Engineer: How does a small protein grip a surface that mixes exposed strand backbone, oily side chains and charged groups? That is the problem at this site on Golgi-associated plant pathogenesis-related protein 1-like, from Percomorphaceae.

The target is: MAEAGFRQEFLETHNKLRELHNASPLKYNSELNAAAQKWAEYLVTKGDLDHSKTEDGENVFFMSSSKPIKATGKEAVDSWYSEIKDYDWNNPGFQSNTGHFTQVVWKSSTELGVGVGVTTDGNTLFVVGQYRPPGNVLGSFPENVDKKSSE

The starting minibinder is: QNSYNSITFFPDGKTVIIDLLYLTVYFYDENGKLVEVEPMTKKEIRKLIREIKKKYDWVLGRHI

Computed backbone of the complex, before any changes:
């Protein structure tokens, strides 16, 4: 189960970024946390990325290092959000290389879940984020993905 | 959903980031300033990664 400090930072990082994009803060949902945690534990046994079979939105993150990882709740969210550099603001819609960013800031998503799995040696980390209602609904990008408020 | 891949290593207090999706290497100085951007082929990147893993600590990040 994700540690309390990790959970707090994961949520706060989402909500700071969401505020920049005029999206309301997310709150944790216990069903989503449980599902995300089960999937993260499975991914540790699998040893690679995969999506769960869920109707909820889902972002999955993998970090591997030559040394044991001291992960915070920020790295996965920053990785997903970094896709903003590739988002086409003149043609809003699904792009396979920006779908994690758009889920992070998706205005109509209101609930979040997080799961964390770490290998025994501490060198590999999986983070699973789940979102309800799901984002990335085709045709709904203009009203759900805003530019940063200063723009 | 598409994946994102990068590997980062830290030679001599500097930072080098290899973007595995766009096949580009970013070189940063000791102060974190970007000083060079070099596109590479898949073959060149595989060779570079093998050499990095022998000599430097590294961090691989991926998502889907």
């Amino acid at each position: 189960m994700a540690e309390a400090g990790f959970r707090q930072e994961f949520l706060e990082t989402h909500n700071k970024l969401r505020e920049l994009h005029n999206a309301s803060p997310l709150k944790y949902n216990s069903e989503l946390n449980a599902a995300a945690q089960k999937w993260a534990e499975y991914l540790v046994t699998k040893g690679d990325l995969d999506h769960s079979k869920t109707e909820d939105g889902e972002n999955v993150f993998f970090m591997s290092s030559s040394k044991p990882i001291k992960a915070t709740g920020k790295e996965a969210v920053d990785s997903w959000y970094s896709e903003i550099k590739d988002y086409d603001w003149n043609n809003p819609g699904f792009q396979s290389n920006t779908g994690h960013f758009t889920q992070v800031v998706w205005k109509s998503s209101t609930e979040l879940g997080v799961g964390v799995g770490v290998t025994t040696d501490g060198n590999t980390l999986f983070v699973v984020g789940q979102y309800r209602p799901p984002g990335n609904v085709l045709g709904s990008f203009p009203e759900n993905v805003d530019k940063k408020s200063s723009e | 959903q598409n994946s994102y891949n990068s590997i980062t290593f830290f030679p001599d207090g500097k930072t080098v980031i290899i973007d595995l999706l766009y096949l580009t290497v970013y070189f940063y100085d000791e102060n974190g300033k970007l000083v060079e951007v070099e596109p590479m082929t898949k073959k060149e990147i595989r060779k570079l990664i093998r050499e990095i893993k022998k000599k430097y600590d590294w961090v691989l990040g991926r998502h889907i």

Analyst: Binder residues 59 to 64 form a terminal strand that pairs with the target strand carrying V60, F62 and S64. All structures and binding effects here are predicted rather than measured. I put "target" before target residues; the others are the binder's.

Engineer: With the start as the parent sequence, what does Y4E+P39F do?

Analyst: It is predicted to weaken binding. Loop residue Y4 only grazes target S79 and S82, and strand residue P39 has no lasting contact. The design cannot be placed reliably on the target, so the cause is unclear.

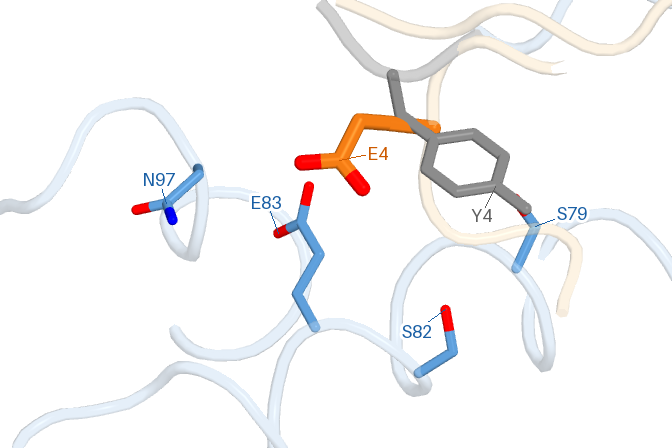
Y4E near target S79, S82 and E83, with the old side chain gray, the new one orange and target residues blue. In every panel, a dashed line is a polar contact in that particular model; the text follows the consensus of the predictions, so the two can differ.

Engineer: What about Y22W+D57G+V59L+G61S?

Analyst: The modelled interaction gets much weaker. In the parent sequence, Y22 hydrogen-bonds to target D86 and N97, D57 forms a salt bridge with target K67, V59 meets target M63, and G61 skims target F62. Lost polar contacts may contribute, but no dependable complex emerges to show it.

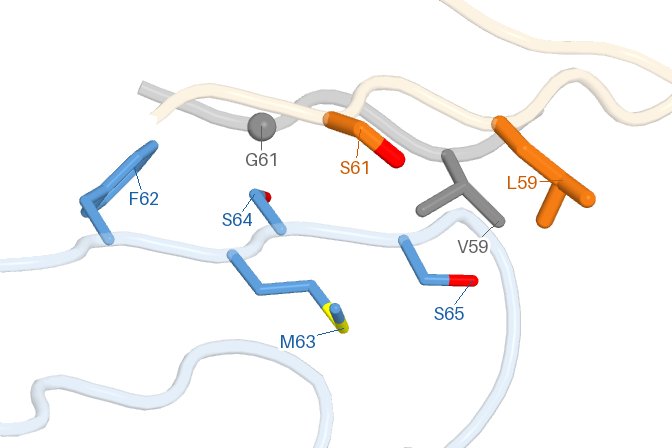
V59L and G61S, overlaid on the parent pose, near target F62 and M63.

Engineer: And Y4E+D57L+L60K+R62H?

Analyst: That is expected to be a much weaker binder, and its placement is uncertain. It removes the charges pairing D57 with target K67 and R62 with target D48, and puts lysine where L60 rests against target F62. Any of these could matter.

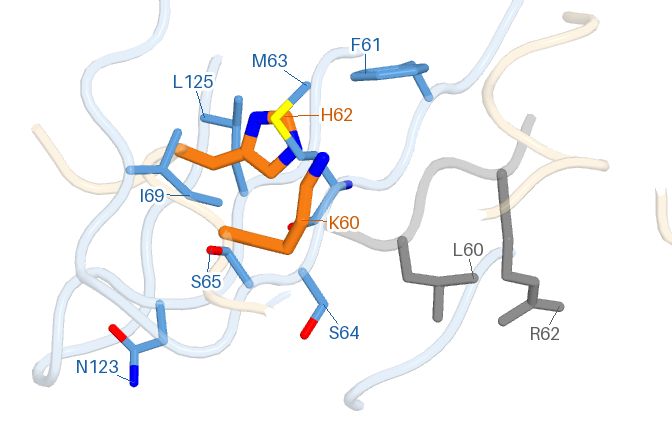
R62H and L60K, overlaid on the parent pose, near target F61, M63 and S64.

Engineer: How does N2A+Y4N fare in the N-terminal loop?

Analyst: Predicted binding is about the same, so the parent sequence stays. N2 brushes target S96, whereas A2 lies against target D78 and S79. Position 4 remains marginal, and the shift brings no evident benefit.

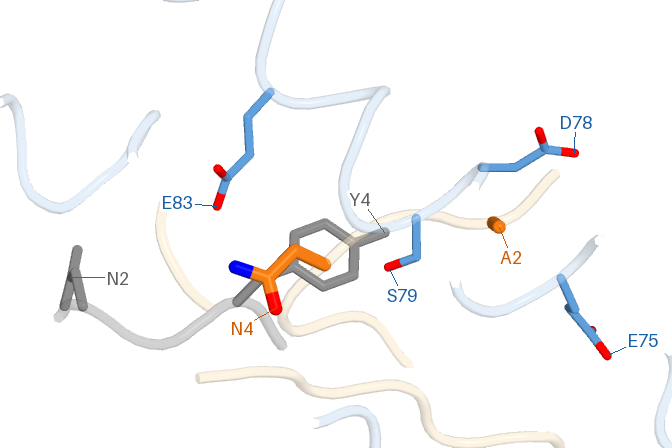
N2A and Y4N near target D78, S79 and E83, with the old binder overlaid on the new pose.

Engineer: What happens with E36K+L60E?

Analyst: The modelled interaction gets weaker. E36 has no stable target partner, while L60 touches target F62 and pairs with the backbone of target S64. Without a trustworthy new complex, I cannot tell which replacement is responsible.

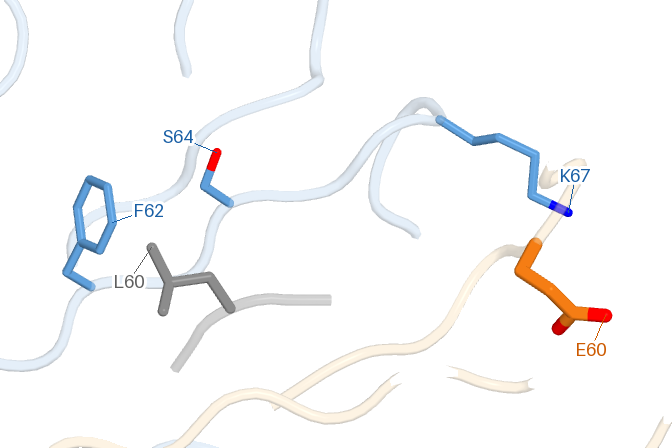
L60E, overlaid on the parent pose, near target F62, S64 and K67.

Engineer: And G61I+H63Q, in the terminal strand?

Analyst: This is expected to be a much stronger binder, and it becomes the parent sequence. Where glycine offers no side chain, I61 packs against target F61 and M63; isoleucine also favors strand geometry. Q63 keeps histidine's hydrogen bonds to target S79 and E83 and its packing against target W80 and H100. It loses contact with target F61 but adds a bond to the backbone of target S79. Either replacement could supply the gain.

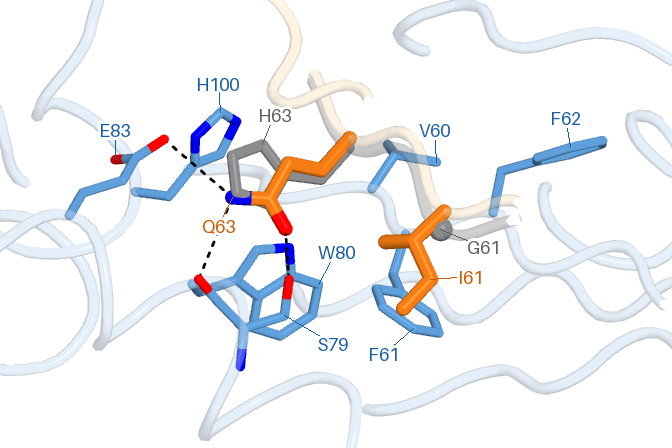
H63Q and G61I with target F61, S79, W80, E83 and H100.

Engineer: What does R62F+I64M do?

Analyst: It is predicted to weaken binding. Phenylalanine preserves arginine's packing against target L49 and F62 but loses the salt bridge to target D48. M64 keeps the backbone bonds but lacks isoleucine's packing against target V60. Both losses are plausible causes.

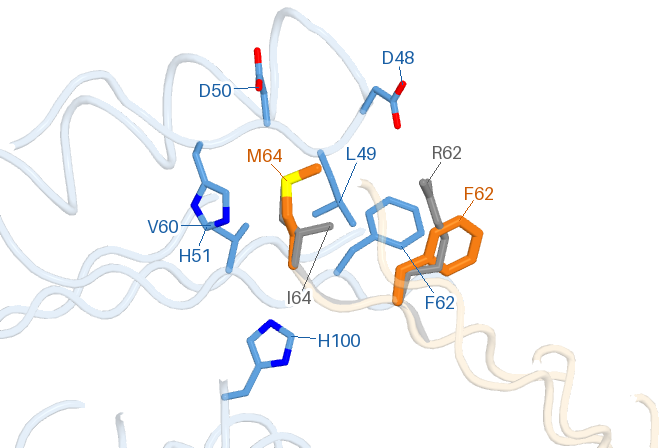
I64M and R62F with target D48, L49, V60 and F62.

Engineer: How about W58L+Q63D+I64F?

Analyst: The modelled interaction gets far weaker, with no reliable bound arrangement. W58 lies along target S64, S65 and S66, which leucine may cover less well. Aspartate would put a negative charge near target E83, and phenylalanine may fit poorly where I64 meets target V60.

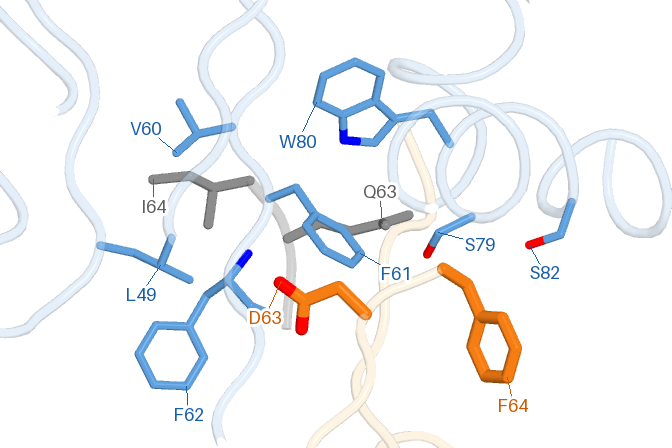
Q63D and I64F, overlaid on the parent pose, near target L49, V60, S79 and W80.

Engineer: What comes of D57Y+L60F+I61V+R62Q?

Analyst: It is expected to be a weaker binder. F60 and V61 keep their predecessors' partners, but Y57 and Q62 retain packing without the salt bridges to target K67 and D48. Lost charge pairing may contribute, as may valine's smaller surface.

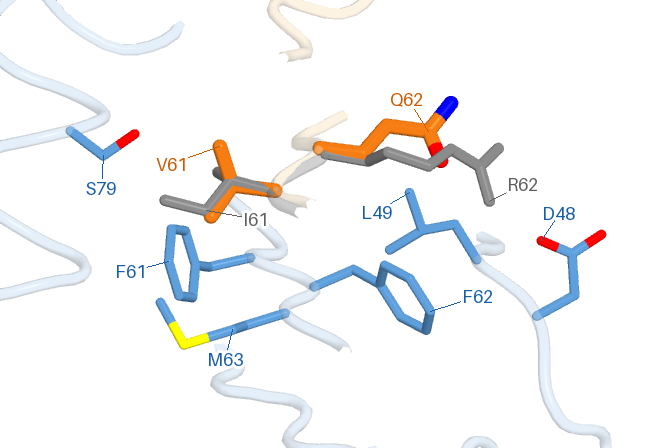
R62Q and I61V with target D48, L49, F61 and M63.

Engineer: And D57Q+L60S+Q63K+I64A?

Analyst: These replacements are predicted to weaken binding. K63 gains a salt bridge with target E83, but Q57 loses the one with target K67. The small S60 and A64 give up packing against target F62 and V60, respectively. Their backbone bonds survive, suggesting that side chains matter beyond strand pairing.

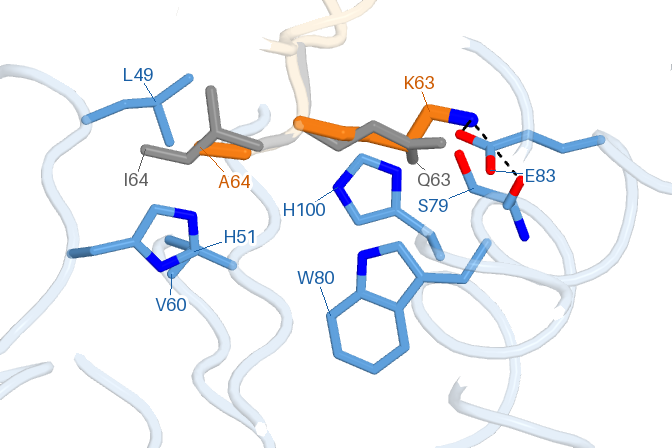
Q63K and I64A with target L49, V60, W80 and E83.

Engineer: What about Y4E+L60F+R62A?

Analyst: The modelled interaction is essentially unchanged, and the parent sequence stays. A62 loses contact with target D48 and L49, while F60 keeps leucine's partners. E4 gains a salt bridge to target K85 but approaches the like charges of target E83 and D86. Either the R62 salt bridge is dispensable or the other replacements compensate.

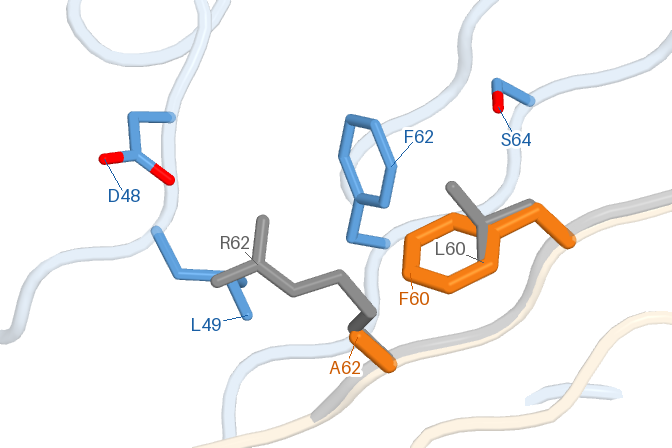
R62A and L60F with target D48, L49, F62 and S64.

Engineer: How does I61F+I64Y fare?

Analyst: It is expected to be a weaker binder. The new phenylalanine still meets target F61 and M63. Y64 keeps the backbone bonds but no longer packs against target V60, hinting that a flat ring suits this spot less than branched isoleucine.

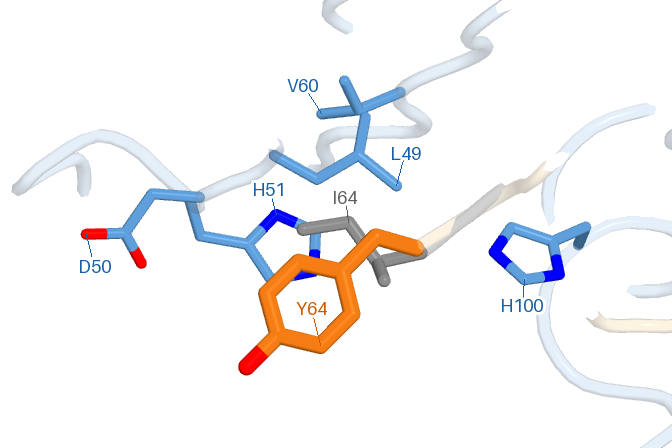
I64Y with target L49, D50, H51 and V60.

Engineer: And Y4F+Q63T?

Analyst: Predicted binding holds about level, so neither replacement carries forward. Position 4 has no steady partner either way, and N2 loses contact with target S96. T63 sits against target F61 and W80 without glutamine's hydrogen bonds, so those bonds may not be essential.

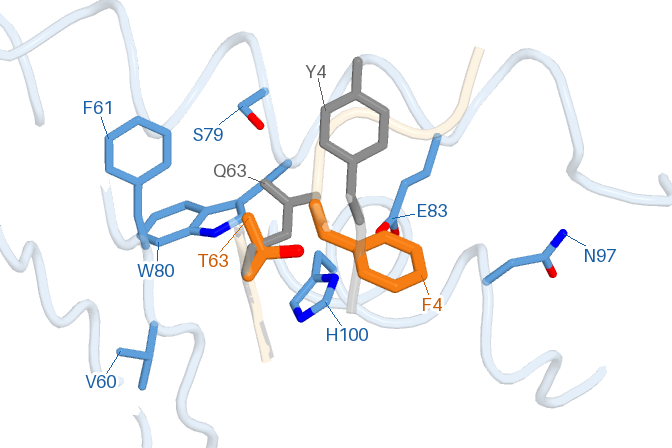
Q63T and Y4F with target F61, S79, W80 and E83.

Engineer: What does Y4E+K54S+V59I+L60E do?

Analyst: It is predicted to strengthen binding and becomes the parent sequence. Local contacts explain little: I59 still meets target M63, E60 keeps target F62 and S64, E4 grazes target L49, and helix position 54 has no steady partner. Elsewhere, N5 gains contacts with target S96 and N97, while N2 leaves target S96, and Y22 and D57 each lose a hydrogen bond. L60E also appears alongside E36K with the opposite outcome, so a combination says little about any one member.

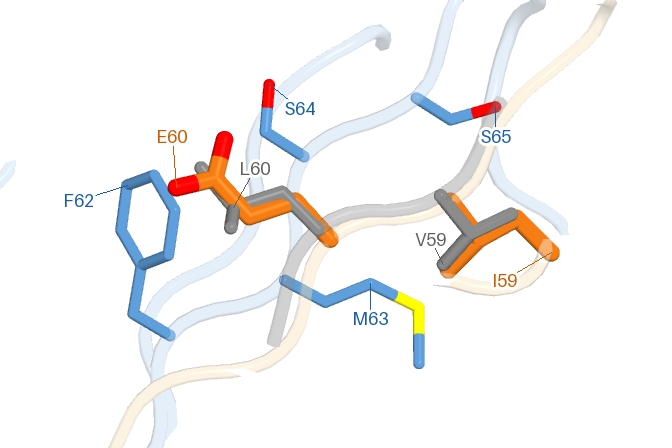
L60E and V59I with target F62, M63 and S64.

Engineer: What happens with W58N+E60Y+I61R+I64M?

Analyst: The modelled interaction gets much weaker, and the design has no credible placement. It removes the tryptophan lying along target S64 to S66, introduces charge where I61 meets the nonpolar target F61 and M63, and alters side chains facing target F62 and V60. Disrupted packing is a reasonable guess.

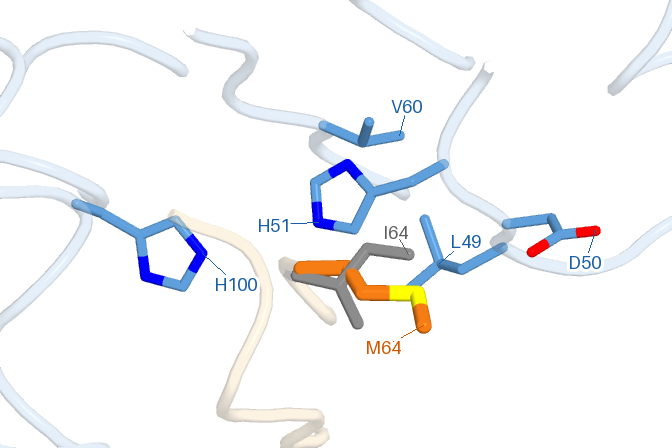
I64M with target L49, H51, V60 and H100.

Engineer: And S3N+E60L+R62L+I64F?

Analyst: That is expected to be a weaker binder. L62 loses the salt bridge to target D48, and F64 loses packing against target V60 despite an added backbone bond to target H51. L60 keeps glutamate's contacts and position 3 stays peripheral. N5 also releases target S96 and N97 as E4 reaches target S82 and K85, leaving several possible causes.

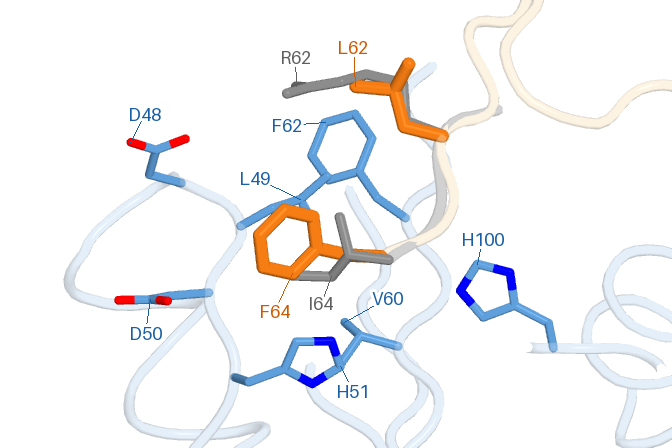
I64F and R62L with target D48, L49, H51 and V60.

Engineer: How about Q1F+N2D+I61V+I64M?

Analyst: It is predicted to weaken binding greatly. Q1 hydrogen-bonds to the backbone of target D56 and E58, and N2 engages target H51, G99 and H100. F1 instead rests on target K85, and D2 only skims target N97. V61 keeps its partners, but M64 again loses packing against target V60. A displaced N-terminus may compound that loss.

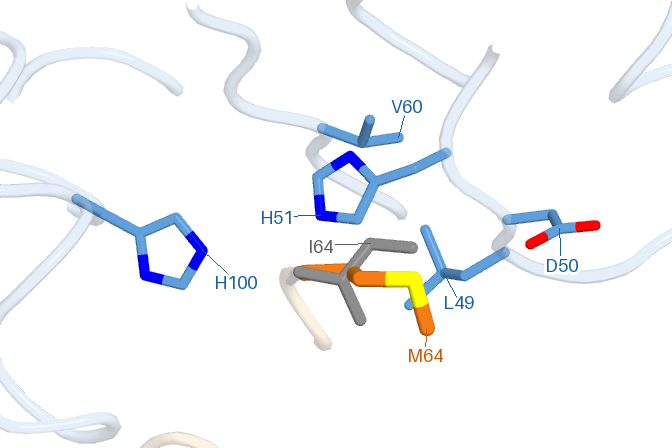
I64M with target L49, D50, H51 and V60.

Engineer: What comes of F10H+P11F+Y56P?

Analyst: The modelled interaction gets stronger, making this the parent sequence. Unlike Y56, P56 forms a backbone hydrogen bond to target S66, perhaps because the loop leading into the terminal strand changes shape. Positions 10 and 11, in the first strand, have no steady target contact before or after, though indirect effects are possible.

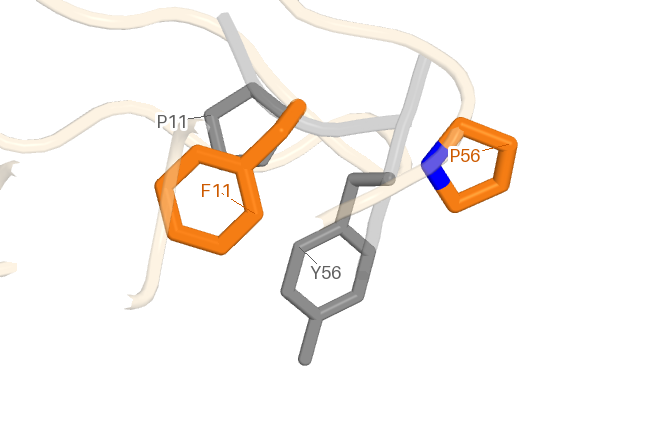
Y56P and P11F, with no target residue near enough to be drawn.

Engineer: And N2Q+E4G+P56I+R62Y?

Analyst: It is expected to be a much weaker binder. N2 bonds to target H51 and N59 and nestles against target G99 and H100, whereas the longer Q2 merely brushes target S96. Y62 loses the salt bridge to target D48, and I56 keeps the bond to target S66. Losing the N2 anchor may matter, and glycine at position 4 may loosen that loop.

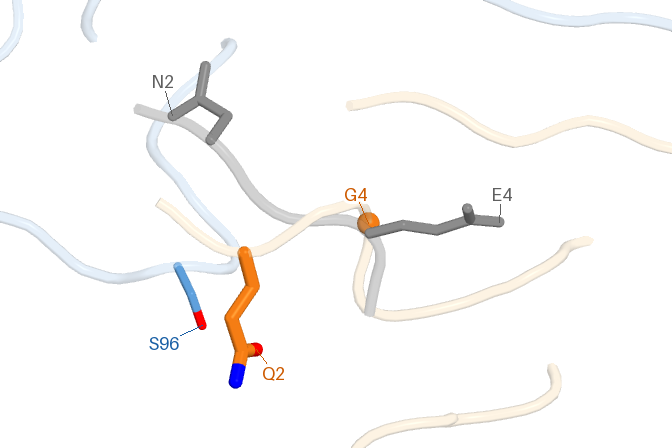
N2Q and E4G near target S96, with the old binder overlaid on the new pose.

Engineer: Which design is best overall?

Analyst: The one combining G61I+H63Q, Y4E+K54S+V59I+L60E and F10H+P11F+Y56P. It is expected to be a much stronger binder than the start, and its interface is predicted with confidence.

Its sequence is: QNSENSITFHFDGKTVIIDLLYLTVYFYDENGKLVEVEPMTKKEIRKLIREIKSKPDWIEIRQI

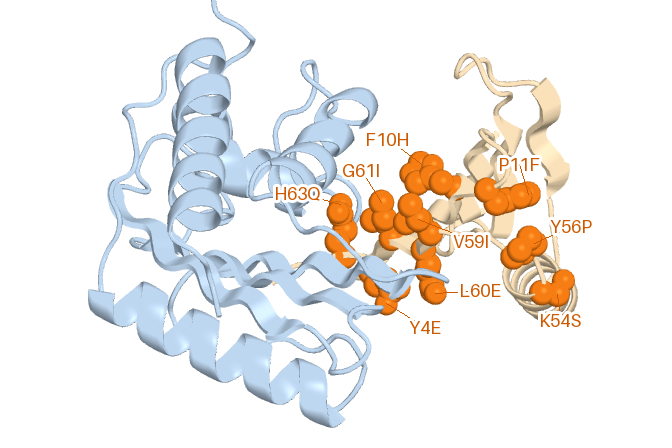
The final complex, target pale blue and binder pale orange, with side chains that differ from the start as orange spheres.

Engineer: What does this target want from a binder?

Analyst: The predictions favor a strand whose positions 60, 62 and 64 pair with the backbone of target S64, F62 and V60. They favor branched nonpolar side chains at 59 and 61, over the patch formed by target F61 and M63, and isoleucine at 64 against target L49 and V60. Glutamine suits position 63 beside target S79 and E83, though threonine appears tolerated, and position 60 accepts varied chemistry. R62 complements target D48 but may not be essential. Around the strand, the favored design holds target S66 and K67 through P56, D57 and W58, and anchors its N-terminus through the amides Q1 and N2.

The predictions disfavor designs that replace I64, shrink W58, remove the charge of D57, put charge at 61 or 63, or disturb N2 once it is anchored. Every replacement comes with others, so each of these preferences remains an inference.